Target, a DUF4262 domain-containing protein from Pseudonocardiaceae: MCRHCDHPDAREDHERFLREQIKDNGWVVVGIDGDRLYPPWAYTVGLTELGRPELVVTGMDAPQSVLLLNSVAAHFVHAEPSRPGEQVRLRDGPLIEFVELEQPSAHLFKAWEFYEHELRALQIVHADERGRWPWNPAFRGGRGGQPVLGMRAD

Starting minibinder: PRRDRRVILIIRLDGDGTITFTDEDGRVLGSYRVDLEPQREALARAPDDLRSQVEALRAAIEEQVPGISDSDLTDAAKFLLTIFTLAEYSEGQ

Backbone model:
């Protein structure tokens, strides 16, 4: 796999693969595994081409993040996108609030490769099992772990 | 071709400084070990804009991993920039 990155075939690198996946599926998800020092996060690439902001989740493991991102992305594509500050109770998921990212290019680096200054992103901020939000000091019993990458809307 | 989850790339930084790229099937696409302290120092000295920060990290990584492809070098640099940014958010809570 990686040995081909330095060959003529490397010109068909992940960028070409990404473009094909976006064309076939509408968007794709890039995941970042977490560590004890770094929370996990994931984001979409491709919603920008459909006139929608990209979506980001932090502090949620990859399998759950993929399910959440795909569910909200499908809604954004087929209906009016949610606005910053809007809270939504997902049928089989957590209560969420949308927060617009201040510097999407700093966090969605694969999306930035494609969209640059056109890139807009909303973070799907989720409440914990007790209904507390990351801006509440008691979130996850005080353990935190969901960085909020922008300012809450009023 | 099968596209089950639309997950196409997983990136991980291990505690020993190893950055690993895997595909959706868990296959390793690349694996590179870097000392993180020179990376933090390079970032701290860079001008406060994303392009300069990515370029500083690219240079610092390339010194430690000669022969890394340009594509992987860029991805690693951007990934480290994001990790360092997210670590600050986590500690600032």
């Amino acid at each position: 796999m990686c040995r081909h990155c330095d060959h003529p075939d490397a010109r068909e690198d992940h960028e070409r693969f990404l473009r094909e996946q976006i064309k076939d599926n509408g968007w794709v998800v890039v995941g970042i595994d977490g560590d004890r020092l770094y929370p996990p996060w994931a984001y979409t690439v491709g919603l920008t081409e459909l006139g929608r902001p990209e979506l980001v989740v932090t502090g949620m493991d990859a399998p759950q993040s993929v399910l959440l991102l795909n569910s909200v992305a499908a809604h954004f594509v087929h209906a009016e996108p949610s606005r910053p500050g809007e809270q939504v109770r997902l049928r089989d998921g957590p209560l969420i609030e949308f927060v617009e990212l201040e510097q999407p290019s700093a966090h969605l680096f694969k999306a930035w490769e494609f969209y640059e200054h056109e890139l807009r992103a909303l973070q799907i901020v989720h409440a914990d099992e007790r209904g507390r939000w990351p801006w509440n000091p008691a979130f996850r019993g005080g353990r935190g772990g969901q960085p909020v990458l922008g300012m809450r809307a009023d | 071709p099968r596209r089950d989850r639309r997950v196409i790339l997983i990136i991980r930084l291990d505690g020993d400084g190893t950055i690993t790229f895997t595909d959706e099937d868990g296959r390793v696409l690349g694996s590179y070990r870097v000392d993180l302290e020179p990376q933090r120092e390079a970032l701290a000295r860079a001008p406060d804009d994303l392009r300069s920060q990515v370029e500083a990290l690219r240079a610092a990584i390339e010194e430690q991993v000669p022969g890394i492809s340009d594509s992987d070098l860029t991805d690693a640099a951007k990934f480290l920039l994001t990790i360092f940014t997210l670590a600050e958010y986590s500690e600032g809570q």

All structures and binding outcomes here are computational predictions, and none has been measured.

## Trial 1

Problem: Binder Leu50 rests against target Ser105 and Ala106, while binder Arg40 has no steady target contact. What follows from Arg40Ala and Leu50Gln?

Solution: Predicted binding is essentially unchanged, so the starting design stays. Gln50 hydrogen-bonds to target Ser105, perhaps making up for lost nonpolar contact.

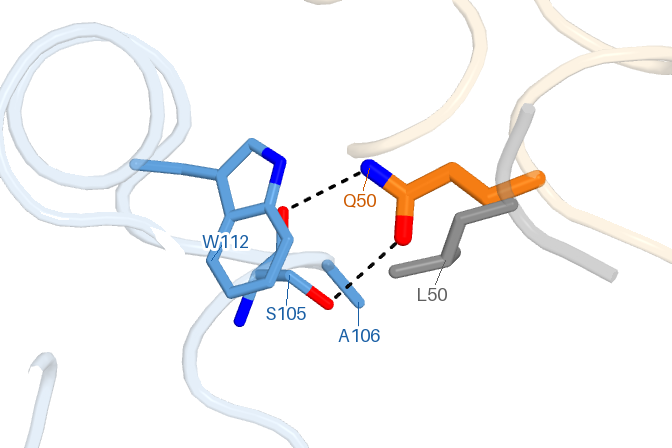
Leu50Gln (old side chain gray, new orange) with target Ser105, Ala106 and Trp112 (blue). These views use one predicted model apiece and draw its polar contacts as dashes; a bond that most other predictions lack is treated as absent in the text.

## Trial 2

Problem: Binder Ile8 lies against target Phe17, Leu18, Gln21 and Val28, and pairs its backbone with target Val29. Binder Leu29 has no steady contact. What do Ile8Trp and Leu29Phe do?

Solution: Predicted binding stays about level, and neither is kept. Trp8 retains the same partners and Phe29 reaches target His4. This largely nonpolar patch seems to accept a bigger residue without rewarding it.

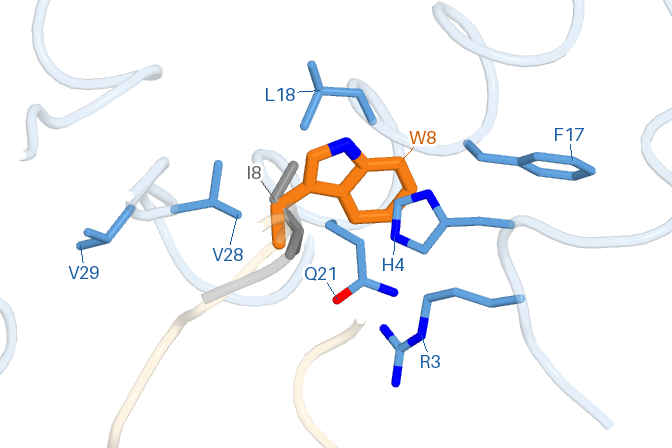
Ile8Trp with target Phe17, Leu18, Gln21, Val28 and Val29.

## Trial 3

Problem: Binder Leu86 nestles among target Trp41, His107, Pro147 and Leu149. What if Leu86Asn accompanies Ile8Trp at the target's Phe17 patch?

Solution: Predicted binding is greatly reduced, and the pair is dropped. The binder cannot be placed reliably. Since Trp8 was tolerated before, suspicion falls on Asn86, a polar amide in mostly nonpolar surroundings.

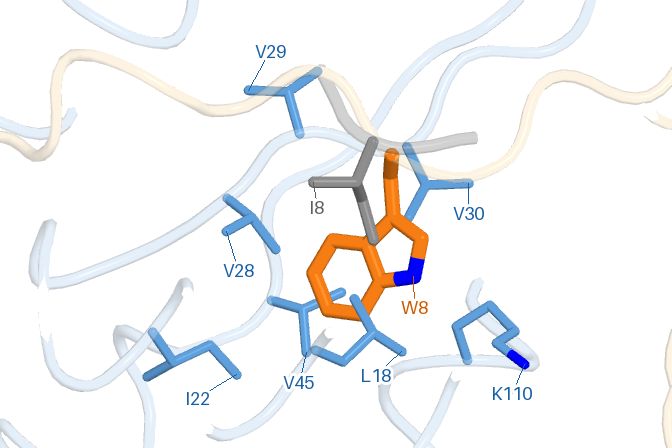
Ile8Trp, laid onto the earlier design's pose, with target Leu18, Val28 and Val29.

## Trial 4

Problem: Binder Phe79 contacts target Ile32 and Trp41, and binder Ile8 covers the target's Phe17 patch. How do Ile8Val and Phe79Tyr fare?

Solution: They are predicted to weaken binding and are discarded. The new contacts are uncertain. Valine may underfill its patch, or tyrosine's hydroxyl may suit its nonpolar neighbors poorly.

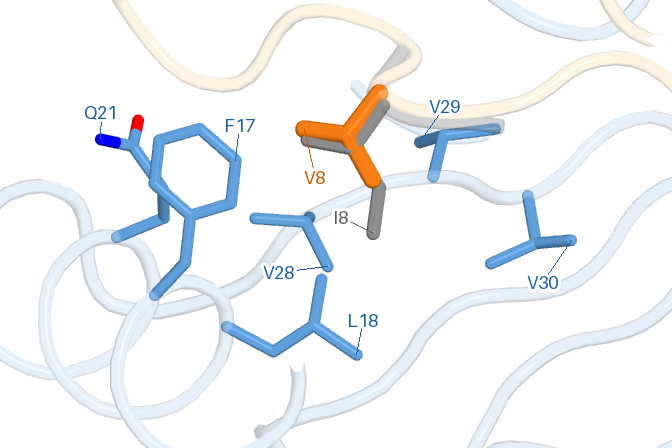
Ile8Val with target Phe17, Leu18, Gln21 and Val28.

## Trial 5

Problem: Binder Asp75 forms a salt bridge with target Lys110, near the like-charged target Glu113. Binder Ser69 has no steady contact. What comes of Ser69Arg and Asp75Tyr?

Solution: Predicted binding is reduced, and both are set aside. No dependable pose emerges, but tyrosine cannot form the salt bridge, a plausible cost.

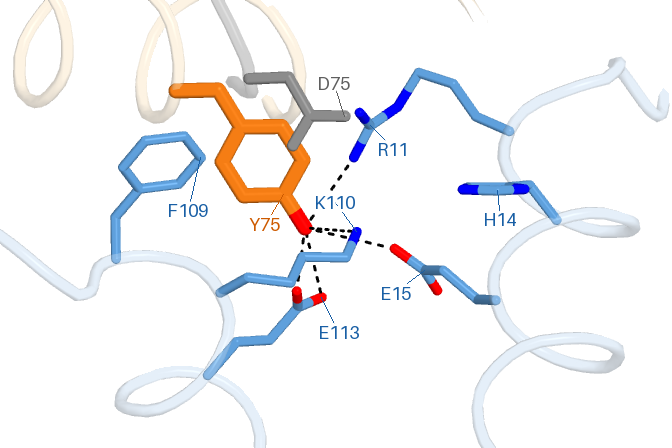
Asp75Tyr with target Arg11, Lys110 and Glu113.

## Trial 6

Problem: Binder Leu13 leans on target Tyr38, while binder Ser69 makes no lasting contact. What is the effect of Leu13Gln and Ser69Ile?

Solution: The pair is predicted to weaken binding sharply and is not kept. The binder's placement becomes unclear. Glutamine may cover the aromatic ring less well than leucine, though Ile69 could also contribute.

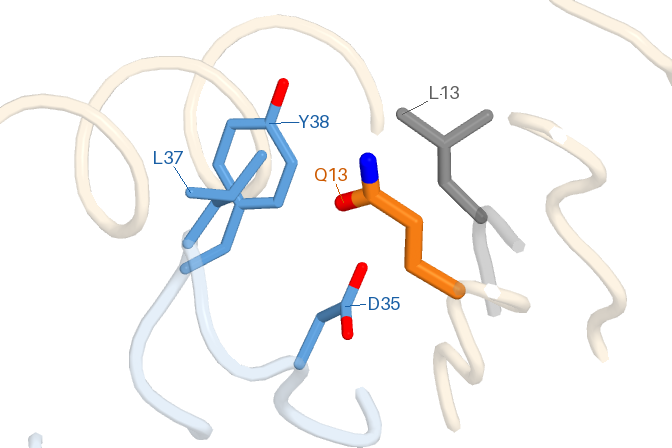
Leu13Gln, laid onto the earlier design's pose, with target Asp35, Leu37 and Tyr38.

## Trial 7

Problem: Binder Leu86 occupies the site around target Trp41, and both it and binder Tyr89 touch target Leu149. What happens with Leu86His and Tyr89Val?

Solution: Predicted binding is reduced, so the starting design remains. Although no pose is trustworthy, a second setback with a polar residue at 86 suggests that this site prefers a hydrophobic one.

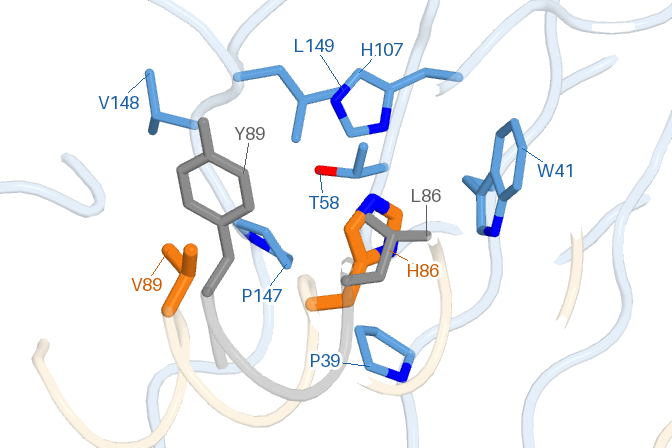
Leu86His and Tyr89Val with target Trp41, His107, Pro147 and Leu149.

## Trial 8

Problem: Binder Ile83 sits against target Tyr38 and Trp41, and binder Ser71 has no steady partner. Do Ser71Asp and Ile83Val make a difference?

Solution: Predicted binding hardly moves, and neither is retained. Val83 still meets both rings, so the missing methyl group seems dispensable. Asp71 touches target Arg11 but also nears target Glu15, possibly offsetting attraction with repulsion.

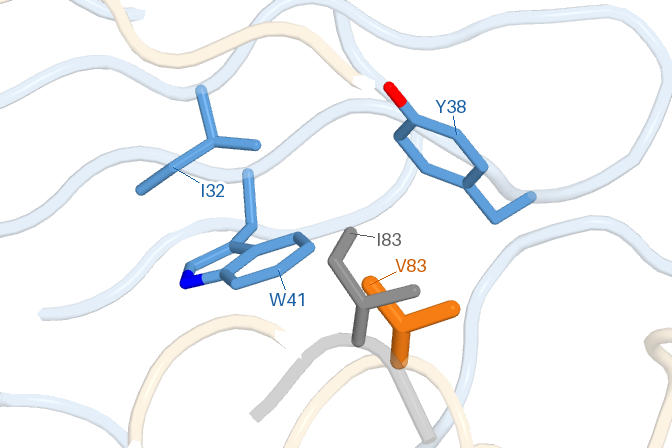
Ile83Val with target Ile32, Tyr38 and Trp41.

## Trial 9

Problem: Binder Asp75 pairs with target Lys110, and binder Val54 lacks a steady target contact. What do Val54Ala and Asp75Glu bring?

Solution: Predicted binding is much reduced, and both are dropped. With no reliable pose, the cause is open. The longer acid may fit poorly between target Lys110 and Glu113, or alanine may loosen the binder's own packing.

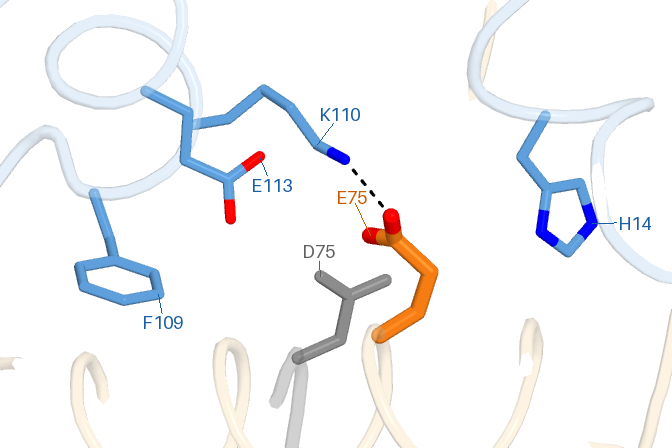
Asp75Glu with target Phe109, Lys110 and Glu113.

## Trial 10

Problem: Binder Ile8 contacts the target's Phe17 patch, whereas binder Leu36 has no regular target partner. How does the design respond to Ile8Leu and Leu36Gln?

Solution: The substitutions are predicted to weaken binding and are left behind. The interface is too uncertain to explain why. Leucine's different branching could matter, as could a polar residue in the binder's first helix.

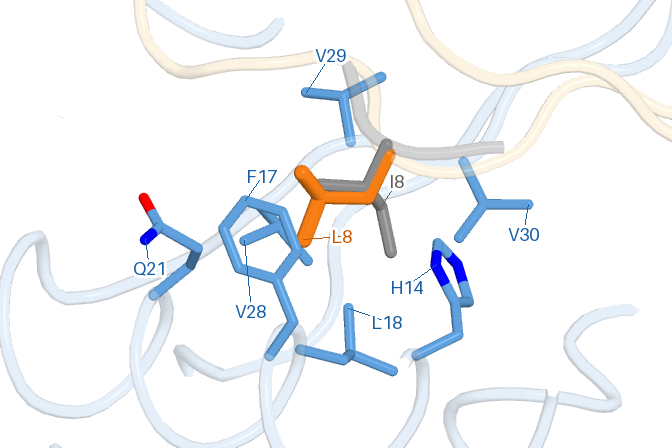
Ile8Leu with target Phe17, Leu18, Gln21 and Val28.

## Trial 11

Problem: Binder Lys78 lies along target Phe109 and Trp112 and forms a salt bridge with target Glu113. Binder Ile83 meets target Tyr38 and Trp41. What results from Lys78Tyr and Ile83Ser?

Solution: Predicted binding is about the same, and the starting design stands. Tyr78 keeps only target Phe109, and Ser83 just grazes its rings. Binder Leu36 and Phe84 now reach target Tyr38, which may compensate.

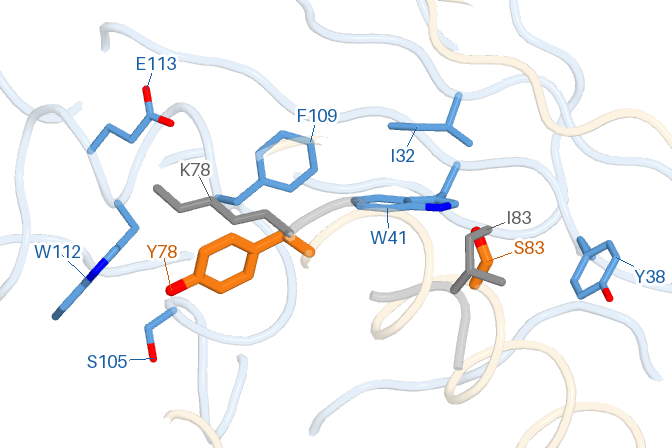
Lys78Tyr and Ile83Ser with target Tyr38, Trp41, Phe109, Trp112 and Glu113.

## Trial 12

Problem: Binder Leu9 makes a backbone hydrogen bond with target Gly31, which binder Ile10 also touches. Where do Leu9Phe and Ile10Val lead?

Solution: They leave predicted binding roughly unchanged and are not adopted. Phe9 reaches target Arg11, His14 and Lys110, while Val10 makes only faint contact. Binder residues 9 and 11 lose their backbone bonds to the target, so side-chain contact apparently substitutes for strand pairing.

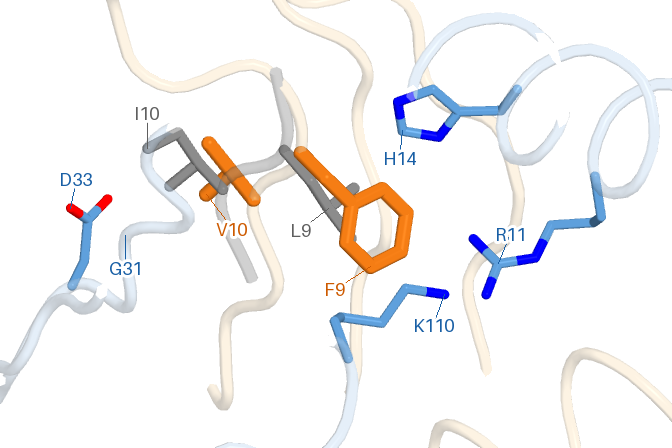
Leu9Phe and Ile10Val with target Arg11, His14, Gly31, Asp33 and Lys110.

## Trial 13

Problem: Binder Val7 touches target Val66, and binder Ile10 lies over target Gly31. What do Val7Pro and Ile10Arg do?

Solution: Predicted binding is greatly improved, making this the best design so far. Pro7 contacts target Val29, Val30, Gly31, Ala62 and Val66, and Arg10 forms a salt bridge with target Asp33. Proline's ring probably fills this nonpolar site and stiffens the loop, while arginine supplies a matching charge. Their separate shares are unknown.

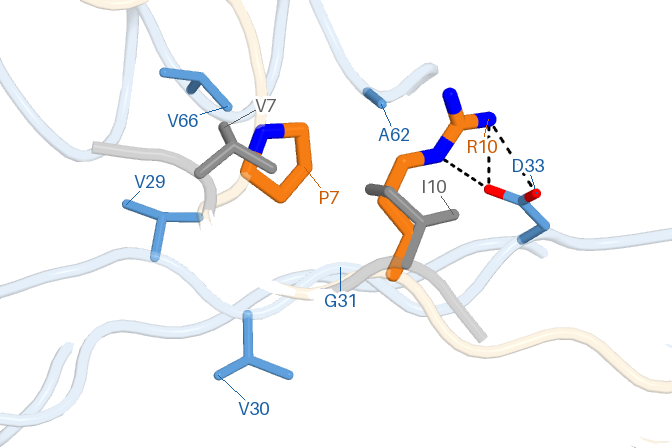
Val7Pro and Ile10Arg with target Val29, Val30, Gly31, Asp33, Ala62 and Val66.

## Trial 14

Problem: Binder Tyr89 now touches target Val148 and hydrogen-bonds to its backbone. Binder Ser69 still has no steady contact. How do Ser69Thr and Tyr89Ile compare?

Solution: They are predicted to strengthen binding, and both join the best design so far. Ile89 only brushes target His107, Pro147, Val148 and Leu149, and Thr69 finds no steady partner. These contacts do not explain the gain.

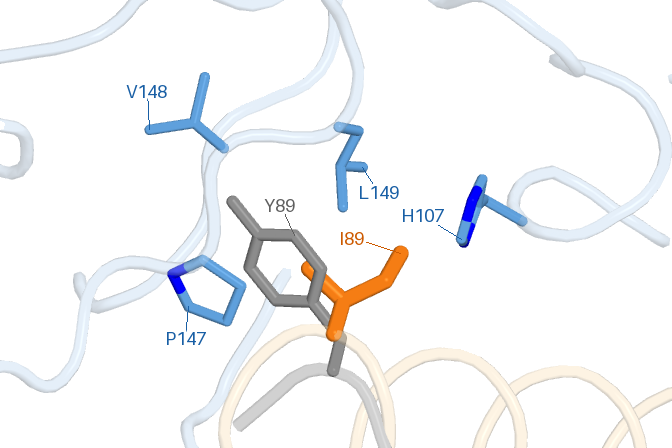
Tyr89Ile with target His107, Pro147, Val148 and Leu149.

## Trial 15

Problem: Binder Ile8 holds the target's Phe17 patch, with backbone bonds to target His14 and Val29. Binder Ala87 has no steady contact. What follows from Ile8Trp and Ala87Arg?

Solution: Predicted binding is reduced, and neither carries forward. The pose shifts: Trp8 moves toward target Ala62, Pro63 and Val66, binder Pro7 loses much of its site, and Arg87 touches target Leu37. Tryptophan, tolerated beside binder Val7, may fit less easily beside proline.

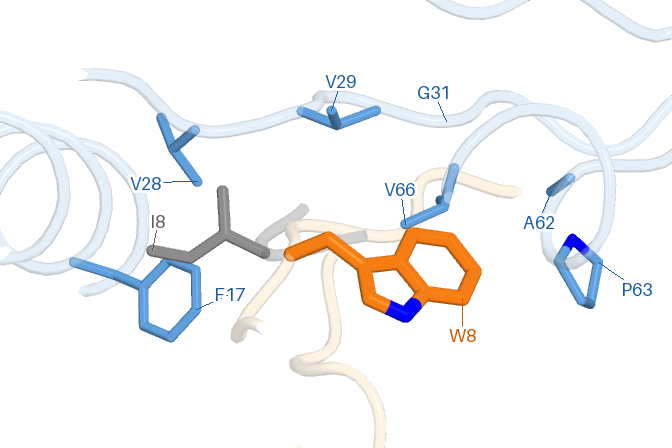
Ile8Trp with target Phe17, Val29, Ala62, Pro63 and Val66.

## Trial 16

Problem: Binder Leu50 now contacts target Ser105, Ala106 and Trp112, while binder Ile89 skims the target loop around Val148. What comes of Leu50Asp and Ile89Phe?

Solution: Predicted binding is sharply reduced, and both are discarded. Asp50 offers only a hydrogen bond to target Ser105, and Phe89 meets target Leu149. Binder Val54 also loses target Trp112. Since glutamine was tolerated at 50 earlier, aspartate's shortness or charge may matter more than polarity.

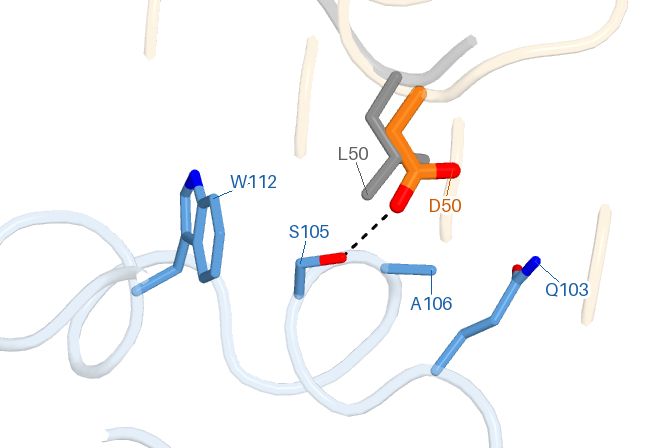
Leu50Asp with target Gln103, Ser105, Ala106 and Trp112.

## Trial 17

Problem: Binder Pro7 sits between target Val29 and Val66. Binder Ile11 pairs its backbone with target Gly31 and Asp33 and touches target Ile32 and Phe109. What happens with Pro7Val and Ile11Leu?

Solution: This pair is predicted to weaken binding greatly and is dropped. Leu11 preserves the contacts, but Val7 scarcely reaches either target valine. That points to the loss of proline, though it is not tested alone.

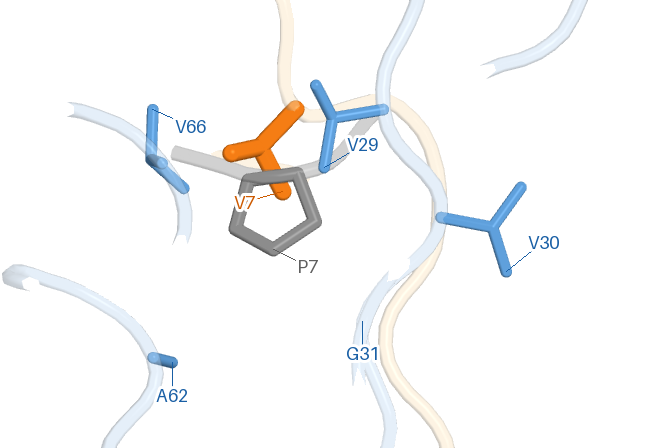
Pro7Val with target Val29, Val30, Gly31, Ala62 and Val66.

## Trial 18

Problem: Binder Leu50 spans target Ser105, Ala106 and Trp112, and binder Thr85 rests on target His107. How do Leu50Val and Thr85Val fare?

Solution: Predicted binding is much reduced, so neither is kept. Val85 still meets target His107, but Val50 makes only glancing contacts, and both it and binder Val54 miss target Trp112. As with aspartate, the side chain at 50 may be too short.

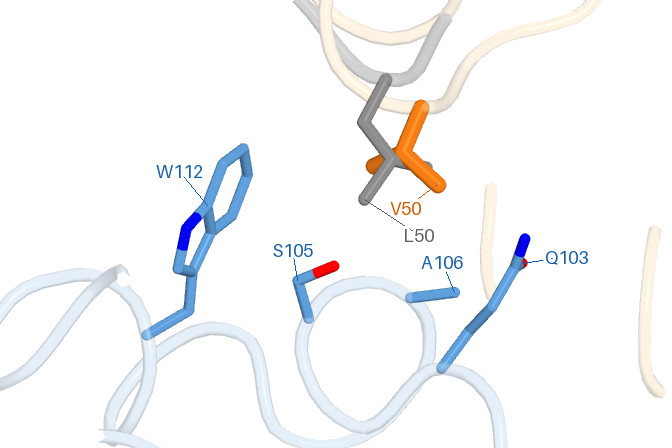
Leu50Val with target Gln103, Ser105, Ala106 and Trp112.

## What the predictions favor

The best design overall comes from trial 14. It carries Val7Pro, Ile10Arg, Ser69Thr and Tyr89Ile, and its predicted binding is far better than the starting design's.

Final sequence: PRRDRRPILRIRLDGDGTITFTDEDGRVLGSYRVDLEPQREALARAPDDLRSQVEALRAAIEEQVPGITDSDLTDAAKFLLTIFTLAEISEGQ

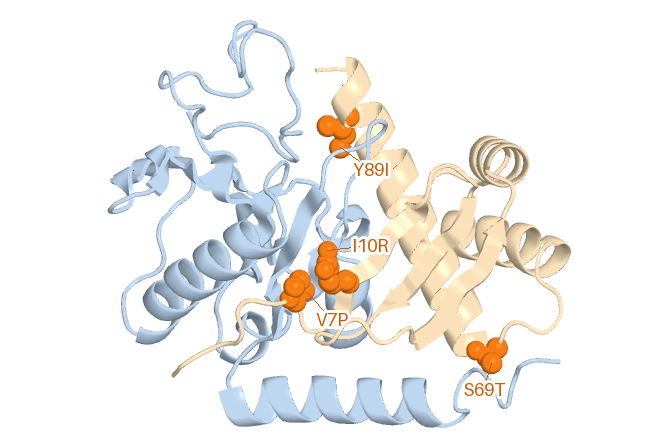
The final complex, target pale blue and binder pale orange, with side chains that differ from the start as orange spheres.

Because substitutions came in pairs, preferences at single positions are inferences. The predictions favor a binder segment that pairs its backbone with target Val29, Gly31 and Asp33. Along it, they favor proline at 7 beside target Val66, isoleucine at 8 on the Phe17 patch, arginine at 10 opposite target Asp33, and leucine at 13 against target Tyr38.

From the binder's helices, they favor leucine's reach at 50 toward target Trp112, aspartate at 75 near target Arg11 and Lys110, phenylalanine at 79 against target Ile32, and leucine at 86 beside target Trp41. Isoleucine suits 89 for unclear reasons, while 78 and 83 appear forgiving.

The changes to avoid, going by these predictions, are replacing binder Pro7 or Asp75, placing tryptophan next to that proline, shortening residue 50, and putting polar side chains at 13 or 86.